# Fitting a nanobody to a helical face of D-dopachrome decarboxylase

This site on D-dopachrome decarboxylase from Neoheterodontei mixes nonpolar surface with acidic and basic side chains, spread over helices and an adjoining loop. A binder must cover the nonpolar parts without stranding charges away from water.

Target sequence: MPLCFIYTNLKSECFGEDFEENFISCLADTLSKPKDRITVILNAGSRMTYAGEKQDGVLCQIHSIGVFDQERNPDYFHKLCSWLSAETKLEPSRITLQFIDLPAHMVKKGL

Starting nanobody: EVQLVESGGGLVQAGGSLRLSCVASGISIKGKLMAWYRQPPGNERDWVATIYKDKTVYADSVKGRFTVSRDNAKNTLYLQMNSLEPEDTATYYCWDYKNDIWGQGTLVTVSS

Backbone model:
């Protein structure tokens, strides 16, 4: 069950109404996970610094079961960073991705 | 089958201009995420520019000098390179995000 948190000081107006839905499709394709198992939370307009400076940036944390490892992660970083860069008009160096691998027993959808 | 073929590279003097082309087959490039990268001699491949729908973004080193565009009728991605510098010497590649496909590259050499 992939869970994605996006934190950015970019204003909400920089993101289209369909941004979260479009990013779910991007994540589903990239991680090979069903779209209906993916949640995206956009925290736009955050008070933040990026890389120690008062500058525009995006932090994207992705939690998922069994998809992240040393061999696959570089391709994930490239594709997700490229998509986010294009969508936000920020160069890739302004986008940080964090992957959190979860054991299956650490996450459960309620009954 | 998706294929990308770059062309338009060559030798140019500093301050000159070149236009690179990337002809796609097997896909339509309309509205799609496409990018240009370059590999300087002996170095890793560096990102240059991205186009997606109406959005473009450029590396700081080329901003104001390079322009990415596309011609949907010709299914071709372009990179217009102006005010070329010796540091722009590299093999230039186009990249298709969706299929993760690269062209063979086209060499640009900028002499001082």
């Amino acid at each position: 069950m992939p869970l994605c948190f996006i934190y950015t000081n970019l204003k909400s107006e920089c993101f289209g109404e369909d941004f979260e839905e479009n990013f779910i499709s991007c994540l589903a394709d990239t991680l090979s996970k069903p779209k209906d198992r993916i949640t995206v939370i956009l925290n736009a307009g955050s008070r933040m610094t990026y890389a120690g400076e008062k500058q525009d940036g995006v932090l994207c944390q992705i939690h998922s079961i069994g998809v992240f490892d040393q061999e696959r992660n570089p391709d994930y970083f490239h594709k997700l960073c490229s998509w986010l860069s294009a969508e936000t008009k920020l160069e890739p160096s302004r986008i940080t991705l964090q992957f959190i691998d979860l054991p299956a027993h650490m996450v459960k959808k309620g009954l | 089958e998706v294929q990308l073929v770059e062309s338009g590279g060559g030798l140019v003097q500093a301050g000159g201009s070149l236009r690179l082309s990337c002809v796609a087959s097997g896909i339509s490039i309309k509205g799609k995420l496409m990018a240009w990268y370059r590999q300087p001699p002996g170095n890793e491949r560096d990102w240059v520019a991205t186009i997606y729908k109406d959005k473009t973004v450029y590396a700081d080193s080329v901003k104001g000098r390079f322009t990415v565009s596309r011609d949907n009728a010709k299914n071709t991605l372009y990179l217009q390179m102006n005010s070329l510098e010796p540091e722009d010497t590299a093999t230039y590649y186009c990249w298709d995000y969706k299929n993760d496909i690269w062209g063979q590259g086209t060499l640009v050499t900028v002499s001082s």

Numbering is sequential along each chain, rather than by an antibody scheme. All structures and changes in binding come from computation, not experiment. Each mutant is built on, and compared with, the best design so far, called the reference. Edits always refer to the binder.

## L33F+K98Q

The binder's L33, in CDR1, rests against target W83 and A86, while K98, in CDR3, hydrogen-bonds through its backbone to target K79. Predicted binding is far weaker, and no reliable complex emerges. An oversized ring or the lost positive charge could be responsible.

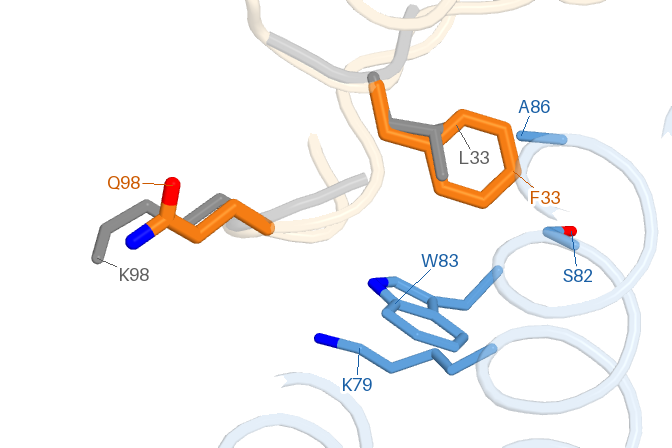
L33F+K98Q overlaid on the reference pose near target K79, W83 and A86, with old side chains gray, new ones orange and target residues blue. Throughout, dashed lines are the polar contacts of just the one model drawn; the text follows the consensus of the predictions, so the two can differ.

## T50S+Y58S

In CDR2, T50 grazes target A86 and Y58 grazes target E91. The mutant scores about level with the reference, which stays. S50 has no lasting contact, S58 still brushes E91, and binder Y52 gains a hydrogen bond to target W83. Both original side chains seem peripheral.

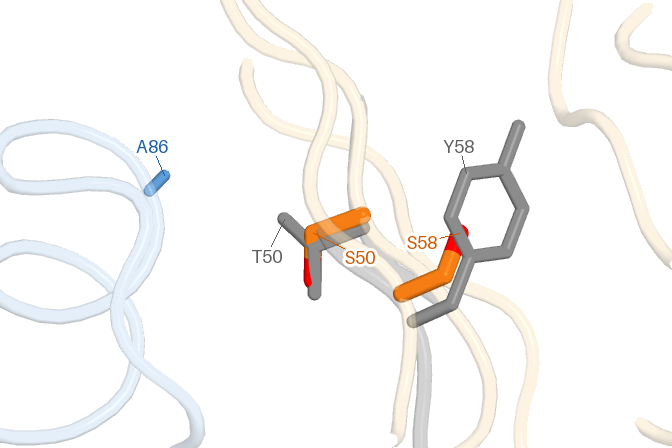
T50S+Y58S beside target A86.

## Y52I+Y97F

Y52, in CDR2, lies against target A86 and E87. Y97, in CDR3, contacts target K79 and W83, with a backbone hydrogen bond to K79. The predicted loss is large, leaving no dependable pose. Both edits remove a hydroxyl and one removes a ring, but their effects cannot be separated.

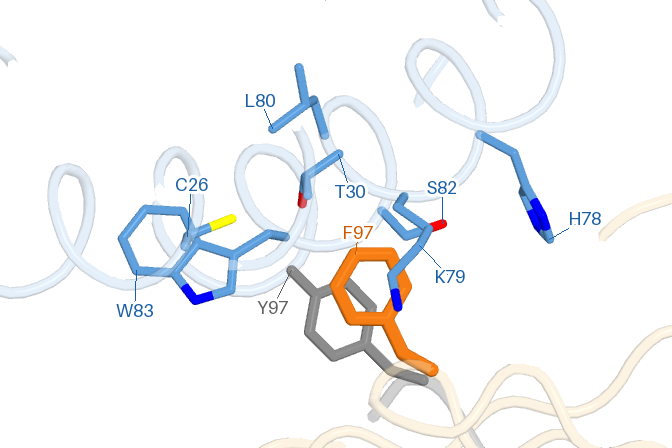
Y97F superimposed on the reference pose, near target C26, K79 and W83.

## Y58L+W95Y

Y58 only skims target E91, whereas W95, in CDR3, presses against target H78 and S82. The modelled interface deteriorates sharply, with no convincing placement. Since position 58 tolerated serine, shrinking W95 is the likelier cause, though this is untested alone.

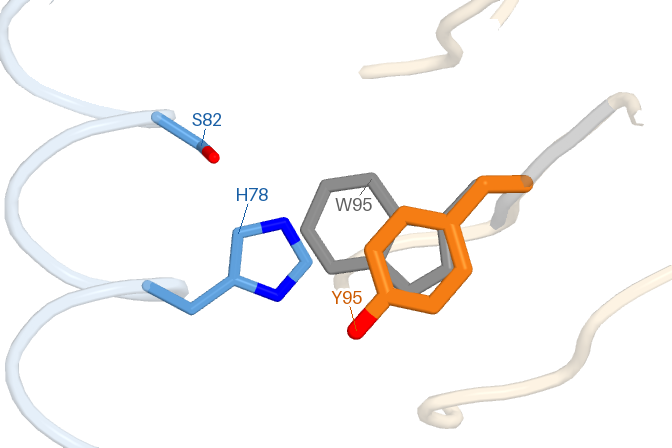
W95Y overlaid on the reference pose beside target H78 and S82.

## Y97W

Y97 lies across target K79 and W83, its backbone bonded to K79. Tryptophan here is expected to enhance affinity, and Y97W is carried forward.

W97 keeps those contacts, reaches target C26 and adds a hydrogen bond to the backbone of K79. Elsewhere, binder Y52 hydrogen-bonds to target W83, and binder K98 forms a salt bridge with target D29. The indole probably suits this spot because it combines a broad nonpolar face with an NH donor.

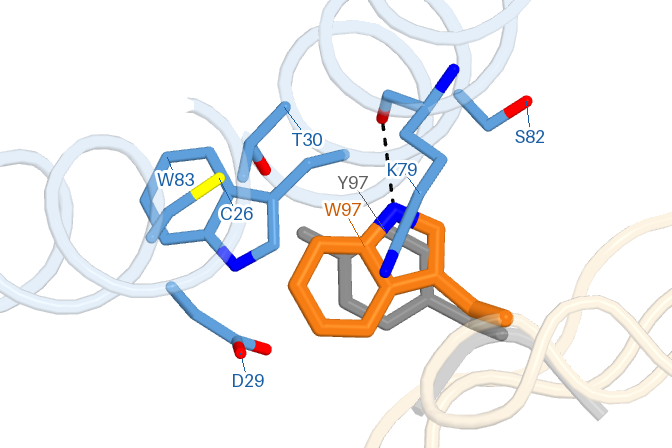
Y97W among target C26, D29, K79 and W83.

## K98Q

K98 now touches target D29 and pairs with its charge, while keeping the backbone bond to target K79. The mutant scores far below the reference and cannot be placed reliably. Glutamine offers the same backbone but no charge, so lysine's side chain appears to matter. This edit alone might also account for the L33F+K98Q result.

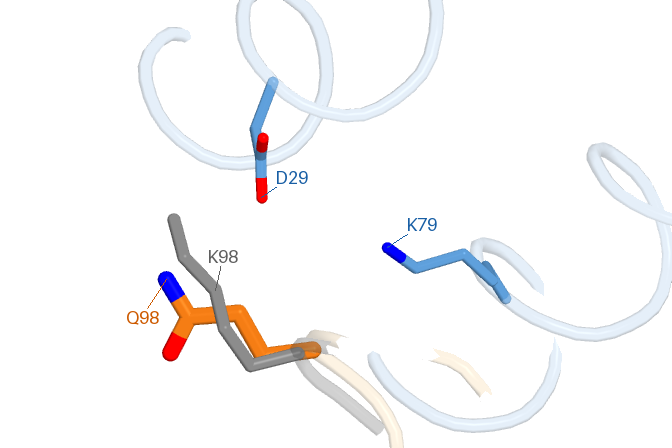
K98Q laid over the reference pose, with target D29 and K79.

## L33V+Y52D

L33 contacts target W83 and A86. Y52 covers both, touches target E87 and hydrogen-bonds to W83. Predicted binding is much weaker, with no credible complex. Both replacements offer less nonpolar surface, and aspartate would bring negative charge near E87; either edit could be the cause.

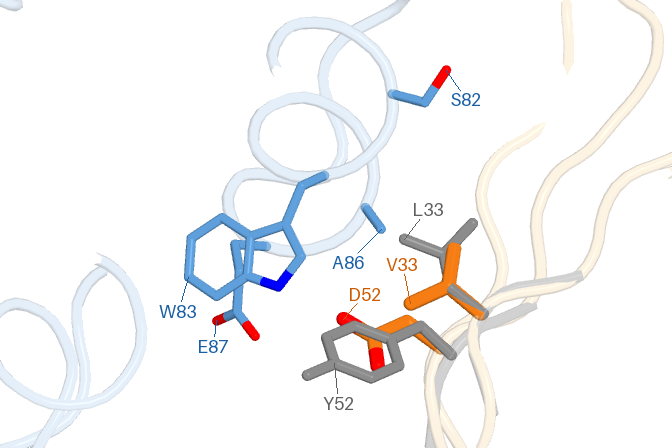
L33V+Y52D on the reference pose, facing target W83, A86 and E87.

## K98V+D100R

K98 pairs with target D29, while D100, also in CDR3, sits near the like charge of target D75. Together the edits bring a large predicted loss and no trustworthy pose. Arginine could in principle complement D75, but losing K98 may mask any benefit.

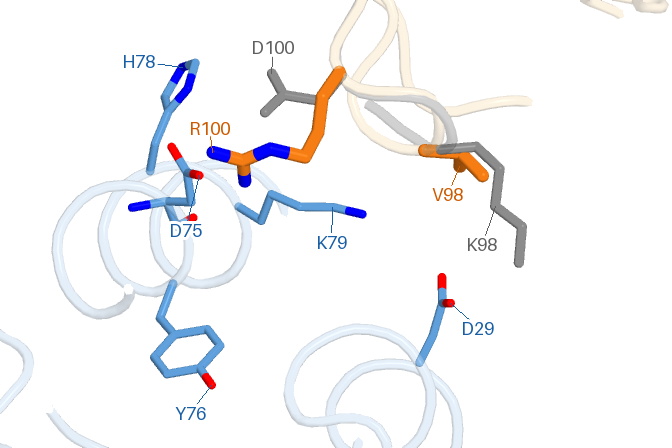
K98V+D100R overlaid on the reference pose, with target D29, D75 and K79.

## W97F

W97 spans target C26, K79 and W83 and makes two hydrogen bonds to K79. The mutant scores below the reference. F97 still touches K79 and W83 and keeps its own backbone bond, but loses C26 and the second bond. The hydrogen bonds from binder Y52 to W83 and binder K98 to K79 also disappear. Aromatic character seems to preserve the pose, while the indole's reach and NH probably add the rest.

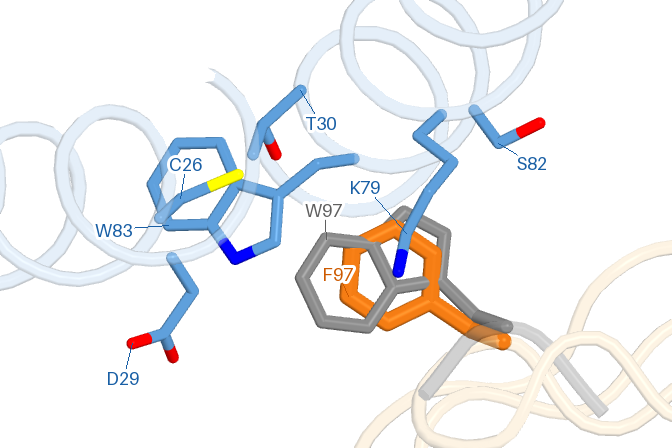
W97F beside target C26, K79 and W83.

## S28N+D100S

S28, in CDR1, has no persistent target contact, and D100 lies close to acidic target D75. The modelled interface improves, and both edits enter the reference. N28 also makes no lasting contact, whereas S100 hydrogen-bonds to D75. Replacing a repelling carboxylate with a neutral hydroxyl is the plausible explanation, although D100S is not tested alone.

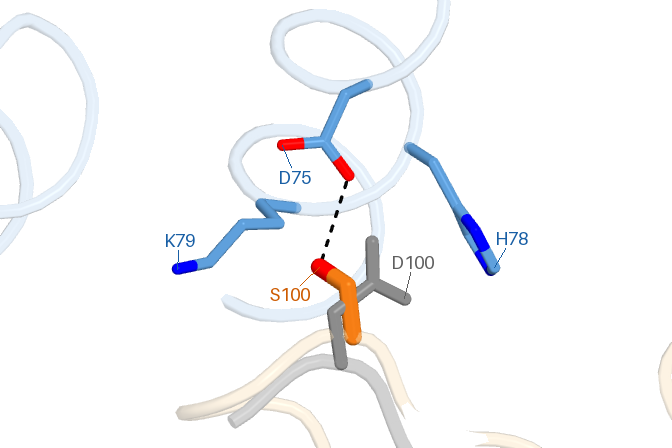
D100S near target D75, H78 and K79.

## L33I

In the current reference, L33 nestles against target S82 and W83. Isoleucine is expected to reduce affinity greatly. I33 touches only W83, and binder Y52 no longer rests against that tryptophan. The two isomers have the same volume, so the likely issue is shape: isoleucine branches closer to the backbone.

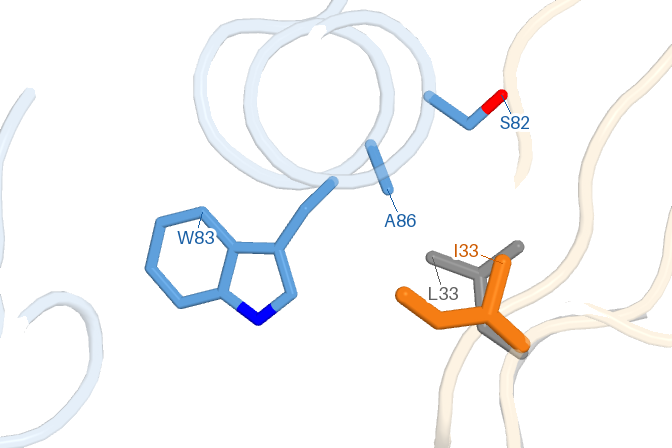
L33I facing target S82, W83 and A86.

## S100N

S100 hydrogen-bonds to target D75. Predicted binding is essentially unchanged, and serine stays. N100 only brushes target D75 and H78, while binder K55 gains contact with target E87. The hydrogen bond thus looks dispensable, suggesting that avoiding negative charge matters more here.

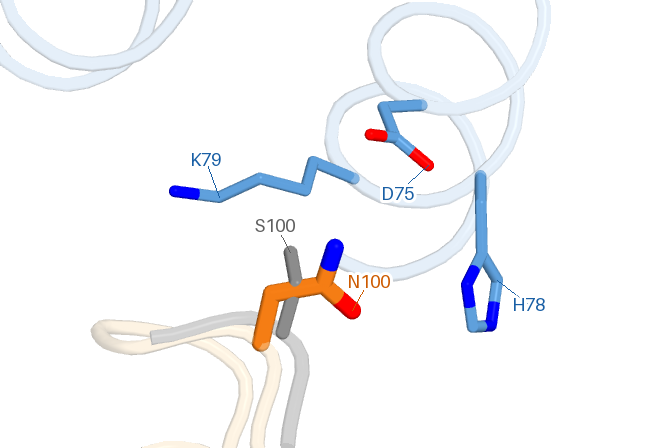
S100N with target D75, H78 and K79.

## W97D

W97 covers target C26, K79 and W83 and is doubly hydrogen-bonded to K79. The predicted loss is severe. D97 contacts only K79, without either bond, and binder W95 loses its own contact with K79. Although an acid beside a lysine looks attractive, no salt bridge forms, and the small carboxylate probably cannot replace the indole's broad surface.

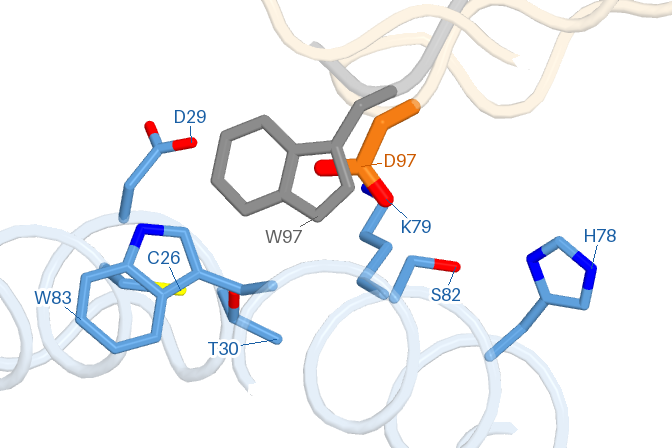
W97D among target C26, D29, K79 and W83.

## K32E+Y58T

K32, in CDR1, makes no sustained target contact, and Y58 lightly touches target E91. There is a predicted gain, so both edits are kept. E32 likewise has no lasting contact, T58 still just skims E91, and binder K98 stops resting against target D29. The contacts do not explain the gain, and neither edit can be credited alone.

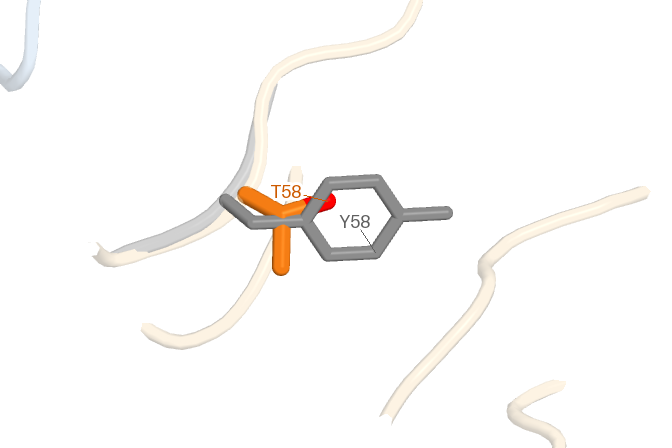
Y58T, with no target residue near enough to be drawn.

## L33M

L33 sits against target S82 and W83. With methionine, the mutant scores far below the reference. M33 keeps both contacts and adds target A86, but binder Y52 loses its hydrogen bond to W83. As with isoleucine, a change in shape may disturb how Y52 meets W83. Touching more residues need not mean a better fit.

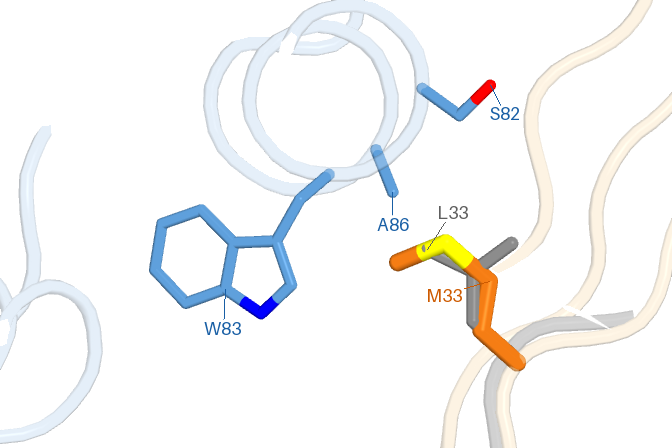
L33M beside target S82, W83 and A86.

## V57D+W97E

V57, in CDR2, contacts target K89. W97 reaches target C26, D29, K79 and W83, with two hydrogen bonds to K79. The modelled interface deteriorates badly, and no reliable pose remains. Both edits trade nonpolar surface for an acid. Given the W97D result, losing the indole may suffice, so V57D cannot be judged.

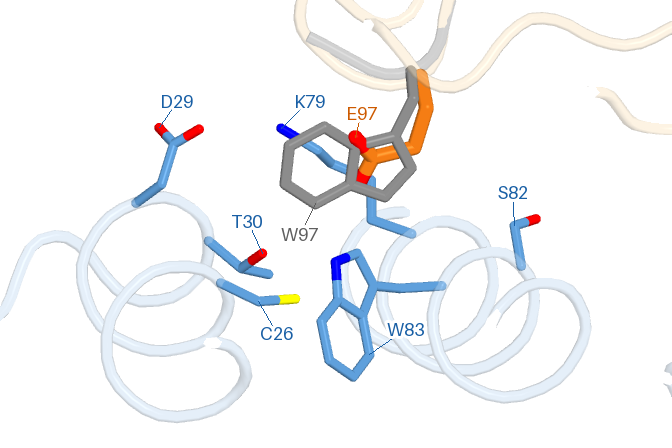
W97E superimposed on the reference pose, near target C26, D29, K79 and W83.

## What the target asks of a binder

The best design carries S28N+K32E+Y58T+Y97W+D100S, and its predicted binding is far stronger than the starting nanobody's, with a confidently modelled interface.

Final sequence: EVQLVESGGGLVQAGGSLRLSCVASGINIKGELMAWYRQPPGNERDWVATIYKDKTVTADSVKGRFTVSRDNAKNTLYLQMNSLEPEDTATYYCWDWKNSIWGQGTLVTVSS

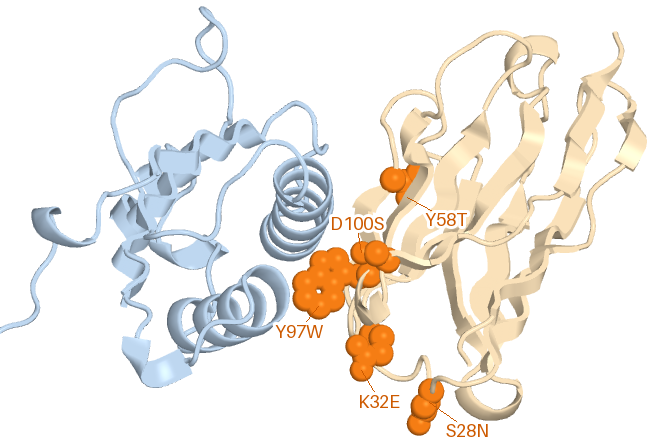
The final complex, with the target pale blue, the binder pale orange and side chains that differ from the start as orange spheres.

The predictions favor broad, well-fitted side chains over the target helix running from H78 to E87. Tryptophan is preferred at binder position 97, where it covers target C26, D29, K79 and W83 and hydrogen-bonds to K79. Position 33 favors leucine, against target S82 and W83, over other side chains of similar size. Position 98 favors lysine, although its salt bridge is absent from the final model and so may not be the whole reason.

Binder Y52, on target W83, A86 and E87, and binder W95, on target H78, K79 and S82, look worth keeping, though each was changed only in paired edits. The same caution applies to binder V57, against target K89. Untested supports include binder Y37 and W102 on target H78, binder W47 on target E91 and P92, and the salt bridge from binder K55 to target E87.

Near target D75, the predictions favor a small neutral polar residue at binder position 100, while peripheral position 58 accepts serine or threonine. They disfavor shrinking W97 or making it acidic, reshaping L33, removing K98's charge and, more tentatively, placing an acid beside target D75.